Designing a minibinder against methionine sulfoxide reductase

The target is an animal peptide-methionine (S)-S-oxide reductase, an enzyme that repairs oxidized methionine in proteins. The binding site spans two strands and several neighboring loops and helices, and the binder is a 64-residue miniprotein with three helices. All structures and binding effects here are predicted by computation; none is measured in a lab.

Target sequence: FWFPEAQFGCADGVIRTKVGYTGGKKEYPTYYSLGDHTETVQLAYDPKETTYRNLLSMFWANHDSTTCHKNQYMSAIFYHDEEQQREAEMTKEEHQKKVKKSIATKVLPAEKFYDAENYHQKYILRNTPNLLASLGLNNEELKNSHVAARLNGYLGGYSNLTKFNAEVSKLDLSEEQADMVRKLIAYR

Starting binder: MEGMSFAEFYARGERELARRGLLSEAFEEIRRRAGKAYESFGSEAAQERFREVAIEVFREFLRQ

At the start, the binder's first helix runs past target I15, H146, V147 and the S169 to D172 stretch. Its second helix meets target N138, E141 and N144. The following loop lies along the strands carrying target R16 and A44, and the third helix reaches target Y45, P47 and K48. Each round applies one or more swaps to the parent sequence, meaning the best binder so far, and is compared with it.

Round 1. S40D gives a predicted gain. Binder S40, in the loop before the third helix, only grazes target Q42, and the aspartate does little more, brushing Q42 and H80. The larger changes are elsewhere: binder Y10 and Q47 pick up target R16, while the hydrogen bond to the target Y45 backbone passes from binder Q47 to R51. The new side chain's own contacts don't explain the gain, though it may help settle the loop. S40D enters the parent sequence.

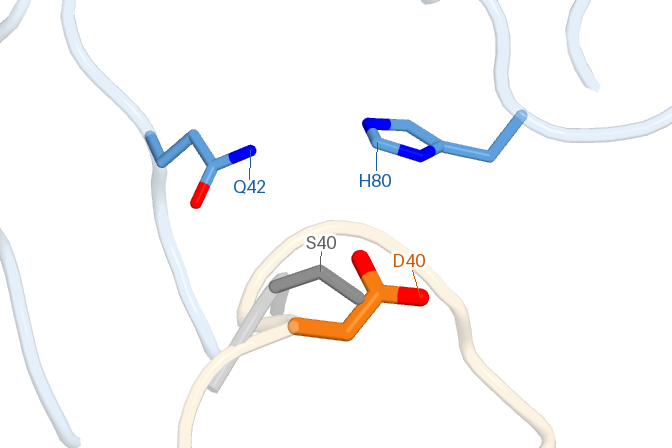
Binder swap S40D near target Q42 and H80, with the old side chain in gray, the new one in orange and target residues in blue. In every panel, a dashed line is a polar contact in that particular model; the text follows the consensus of the predictions, so the two can differ.

Round 2. S5T leaves predicted affinity essentially unchanged. This residue sits just before the first helix, and both serine and threonine make only glancing contact with target E49, so the added methyl group seems to have little to work with. Binder Y10 loses its contact with target R16 at no evident cost. The swap is not kept.

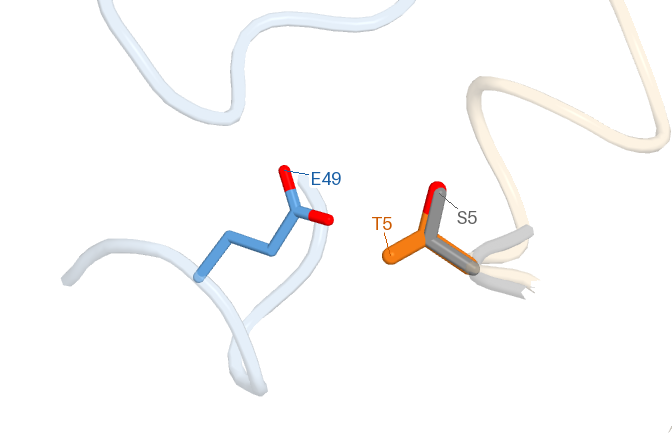
Binder swap S5T beside target E49.

Round 3. F6K/F50S brings a large predicted loss. In the parent sequence, binder F6 in the first helix rests against target I15, and F50 in the third helix lies against target R16. The variant has no reliable docked arrangement, so its new contacts can't be read. Replacing two aromatic rings with a charged residue and a small polar one plausibly strips out nonpolar packing, but the share due to each is unknown. Both phenylalanines stay.

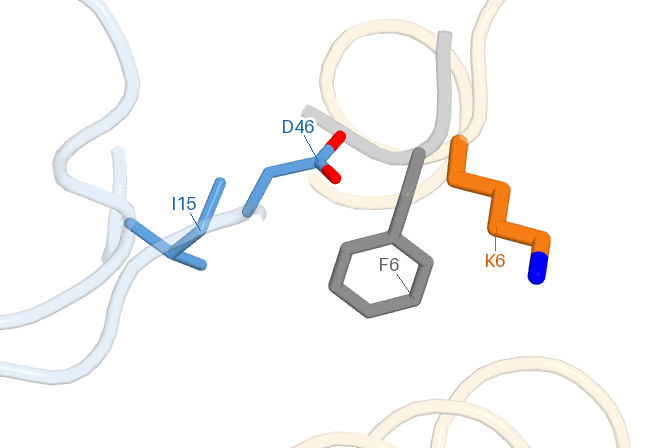
Binder swap F6K with target I15 and D46.

Round 4. With A11V, predicted affinity decreases. Binder A11 faces target L171 from the first helix, and valine keeps that contact while adding target H146. One residue along, however, binder R12 loses its hydrogen bond to the target S169 backbone and its salt bridge with D172. A likely reading is that the branched side chain is too bulky for this close approach and nudges the helix. Alanine is retained.

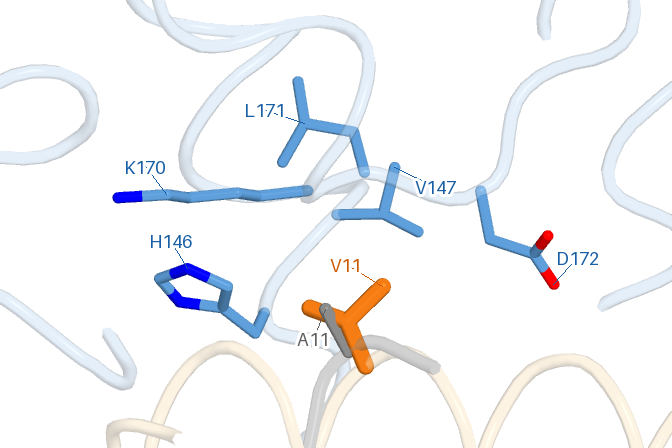
Binder swap A11V among target H146, V147, K170, L171 and D172.

Round 5. R15N/F50E/R51M scores below the parent sequence. Binder R15 reaches from the first helix across target V147 and D172 to a hydrogen bond with Q177. The shorter asparagine bonds to target L171 and D172 but gives up V147 and Q177, and the salt bridge from binder R19 to D172 also disappears. In the third helix, E50 replaces ring packing on target R16 with a salt bridge, and M51 touches target D46 where arginine had met P47 and the Y45 backbone. The new polar contacts apparently don't repay what is lost, although no single swap can be blamed. All three are dropped.

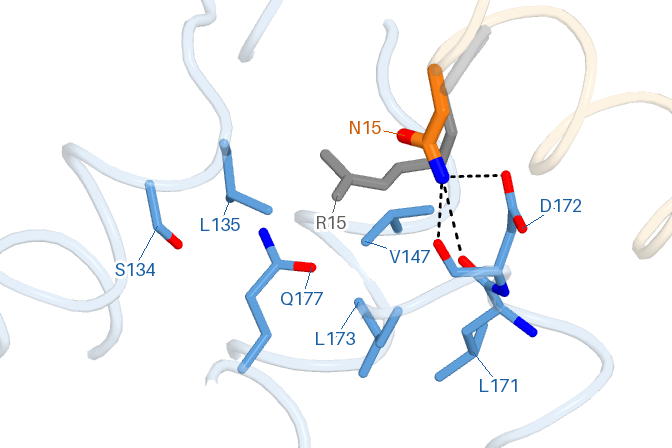
Binder swap R15N with target S134, L135, V147, L171, D172, L173 and Q177.

Round 6. E8I on its own causes a large predicted loss. Binder E8 lies against target K170 from the first helix, and with isoleucine there the complex can no longer be modelled with confidence. Glutamate complements the lysine's charge and suits a helix well, whereas isoleucine is uncharged and branched near the backbone. Either difference could matter, and the one lost contact doesn't fully account for so big an effect. E8 remains.

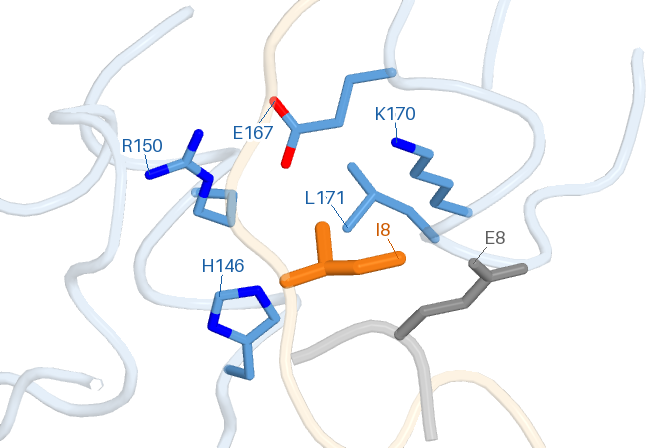
Binder swap E8I, with the variant laid onto the earlier design's pose, near target H146, R150, E167, K170 and L171.

Round 7. A7Y/E14N/F50W is far inferior by the score. In the parent sequence, binder A7 sits against target H146, and F50 against target R16. Binder E14 lies along target S145 and V147, hydrogen bonding to S145 and the H146 backbone. No trustworthy placement emerges for the variant. Tyrosine and tryptophan may crowd their sites, and asparagine may be too short to keep the glutamate's bonds, but these possibilities can't be separated. The variant is discarded.

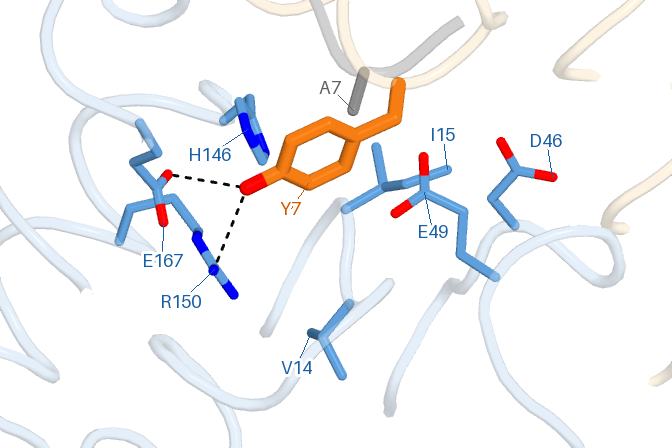
Binder swap A7Y with target V14, I15, D46, E49, H146, R150 and E167.

Round 8. F41V/E44V scores about level with the parent sequence. Binder F41 spreads from the loop over target R16, T17, K18, Q42 and A44, while valine reaches only Q42 and A44. At the start of the third helix, V44 gives up the glutamate's hydrogen bond to target Y45, but also removes a negative charge close to target D81. The backbone of binder E39 gains a bond to target Q42. Either these effects offset each other or the big ring contributes less than its footprint suggests. Neither swap is carried forward.

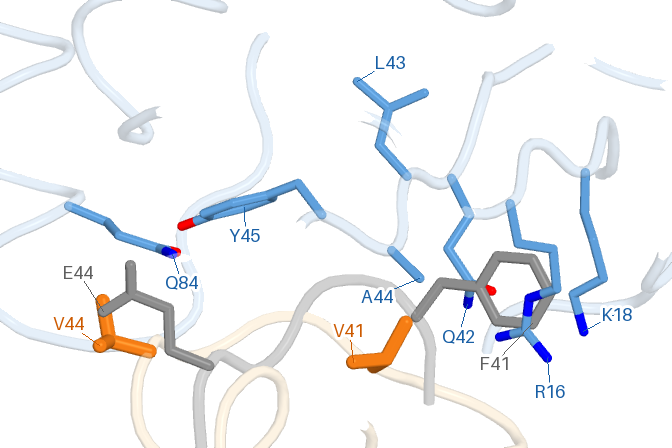
Binder swaps F41V and E44V with target R16, K18, Q42, L43, A44, Y45 and Q84.

Round 9. Y10E produces a predicted loss. From the first helix, binder Y10 contacts target I15, R16 and H146 and hydrogen bonds to the N144 backbone. Glutamate keeps H146 and forms a salt bridge with R16, but loses I15 and N144. Binder A7 and R12 lose contacts too. The position seems to prefer a ring that covers nonpolar surface and carries a hydrogen bond donor over a simple charge partner for the arginine. Tyrosine keeps its place.

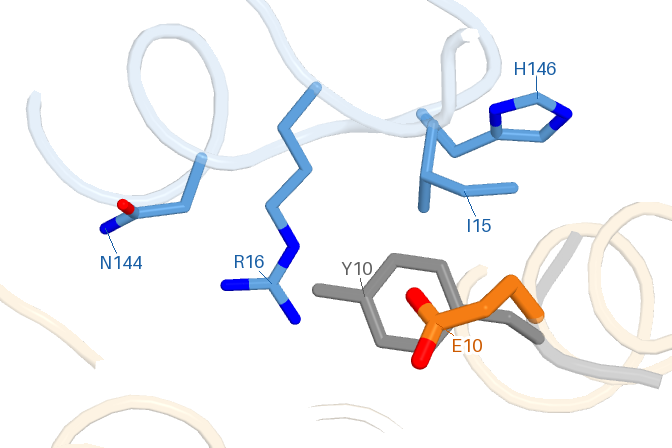
Binder swap Y10E among target I15, R16, N144 and H146.

Round 10. Predicted affinity decreases sharply with F6Y/F41N/R51E. The original binder residues contact target I15 (F6), the two strands (F41), and P47 and the Y45 backbone (R51). The variant's position on the target is too uncertain to assign contacts. A hydroxyl near target I15, a polar residue over the strands and a negative charge near target D46 are all possible liabilities, and none is tested alone. The parent sequence stands.

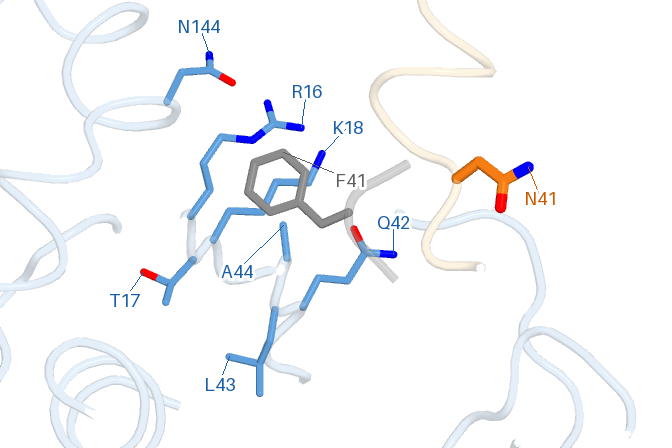
Binder swap F41N, with the variant laid onto the earlier design's pose, near target R16, T17, K18, Q42, L43, A44 and N144.

Round 11. L23K/F41Y/G42K is inferior by the score. In the second helix, binder L23 simply leans on target E141, whereas lysine forms a salt bridge with it and reaches L137 and the G136 backbone. Y41 keeps the ring's contacts and adds hydrogen bonds to target K143 and N144. K42 moves the loop's backbone bond from target Q84 to H80. Against these additions, binder S24 loses its bond to target N138, and R12 its salt bridge with D172. The contacts don't clearly explain the result; the cost of burying polar groups, or of losing a flexible glycine, may contribute. The swaps are set aside.

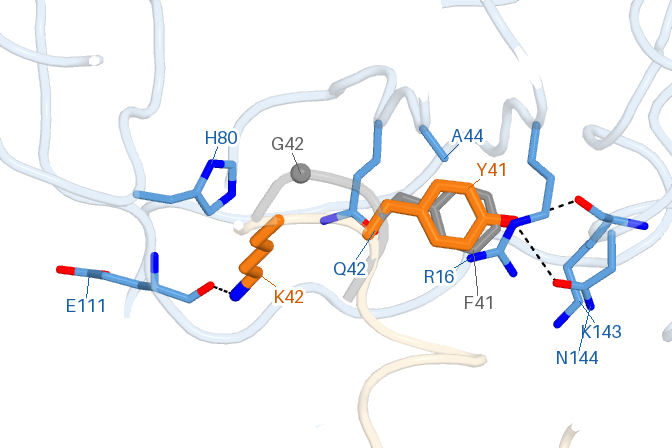
Binder swaps F41Y and G42K with target R16, Q42, A44, H80, E111, K143 and N144.

Round 12. Y38W/F41P/E48L scores above the parent sequence. In the binder loop, W38 keeps the backbone bond to target R16 and still lies against N144, though the tyrosine's hydrogen bond to N144 is gone. P41 touches only target A44, and the backbone of binder E39 gains a bond to target Q42, as it did alongside valine in round 8. In the third helix, E48 has no lasting contact, while leucine settles against target P47. A stiffer loop and a nonpolar partner for that proline are reasonable explanations, but the credit belongs to the set. All three join the parent sequence.

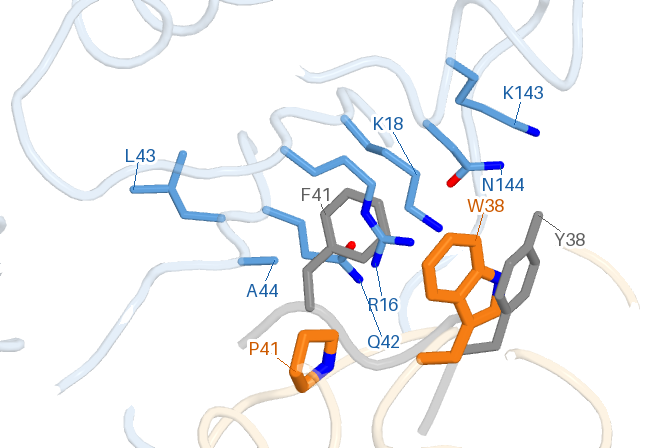
Binder swaps F41P and Y38W with target R16, K18, Q42, L43, A44, K143 and N144.

Round 13. Predicted affinity increases with R12K/S43T/R59E. Binder R12, already without its salt bridge in this parent sequence, bonds to the target S169 backbone; lysine instead lies along target K170. In the loop, T43 makes firmer contact with target H80 and D81 than serine does, perhaps through its extra methyl group. Position 59, late in the third helix, has no stable target contact as either residue. Binder E14 also gains a bond to the target V147 backbone. Which swap matters most is unresolved, and all are carried forward.

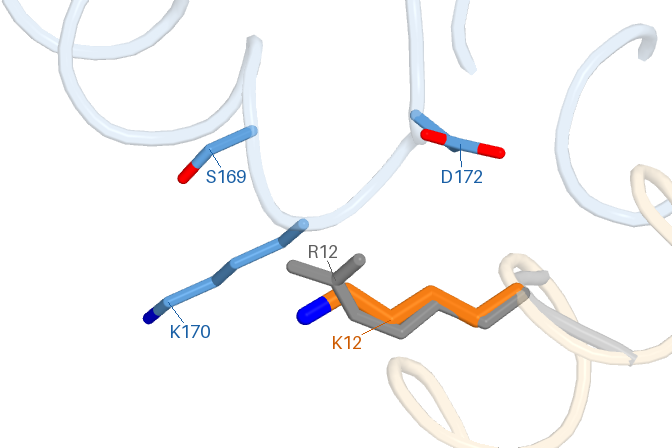
Binder swap R12K near target S169, K170 and D172.

Round 14. S5T/E39D is superior by the score. Binder T5 again only skims target E49, and D39 makes the same backbone bonds to target K18 and Q42 as the glutamate, so contacts offer no explanation. S5T made no real difference in round 2, which points tentatively to E39D, perhaps acting on loop shape. That test used an earlier parent sequence, though, so it doesn't isolate the cause. Both swaps are kept.

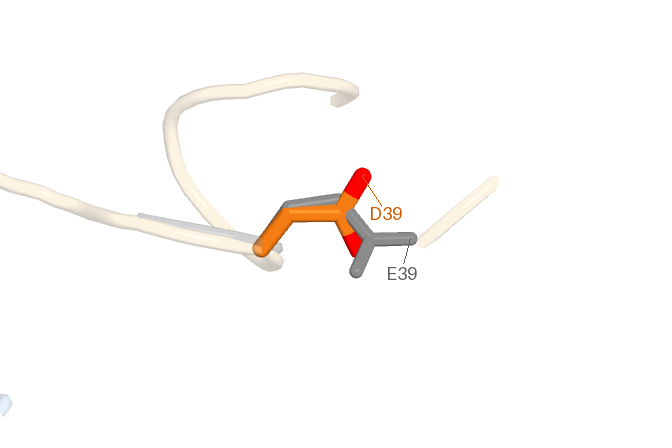
Binder swap E39D, with no target residue close enough to be drawn.

Round 15. F6L makes no appreciable difference to predicted affinity. Leucine sits against target I15 and D46 just as the binder's phenylalanine does, suggesting that a sizeable nonpolar side chain is enough here and need not be aromatic. The parent sequence keeps F6.

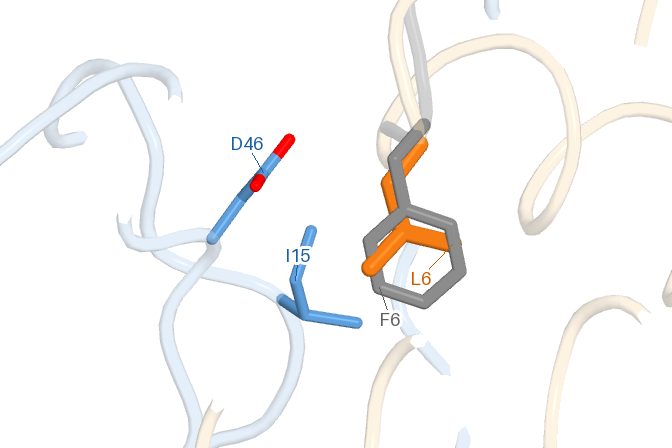
Binder swap F6L against target I15 and D46.

The best design is the one from round 14, carrying S5T/R12K/Y38W/E39D/S40D/F41P/S43T/E48L/R59E. It scores far above the starting binder, and its interface is modelled with confidence.

Final binder: MEGMTFAEFYAKGERELARRGLLSEAFEEIRRRAGKAWDDPGTEAAQLRFREVAIEVFEEFLRQ

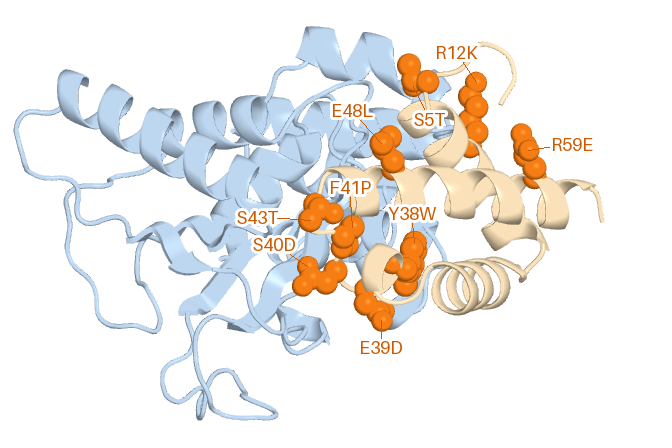
The whole final complex, with the target in pale blue, the binder in pale orange and side chains that differ from the start as orange spheres.

So what does this target want? In the binder's first helix, the predictions favor phenylalanine or leucine at 6 against target I15, glutamate at 8 beside target K170, tyrosine at 10 between target I15, N144 and H146, and a small alanine at 11 facing target L171. Binder E14, R15 and R19 supply the polar network to target S145 through V147, D172 and Q177, while S24 bonds to target N138 and E141. These look worth keeping, though none is tested alone.

In the loop, the predictions favor backbone hydrogen bonds from binder 38 and 39 to target R16, K18 and Q42, with W38, D39, D40, P41, G42 and T43 as the best combination tried. A large ring at 41 is not required. In the final third helix, binder Q47 bonds to the backbone of target L43 and Y45, L48 covers target P47, F50 meets target I15 and A44, and R51 pairs with target D46.

The predictions argue against isoleucine at binder position 8, added bulk at 11, and trading the ring at 10 for a salt bridge to target R16. Every variant that replaces binder F50 also scores lower, although always with other swaps present. Extra hydrogen bonds and salt bridges alone do not reliably raise predicted affinity on this surface.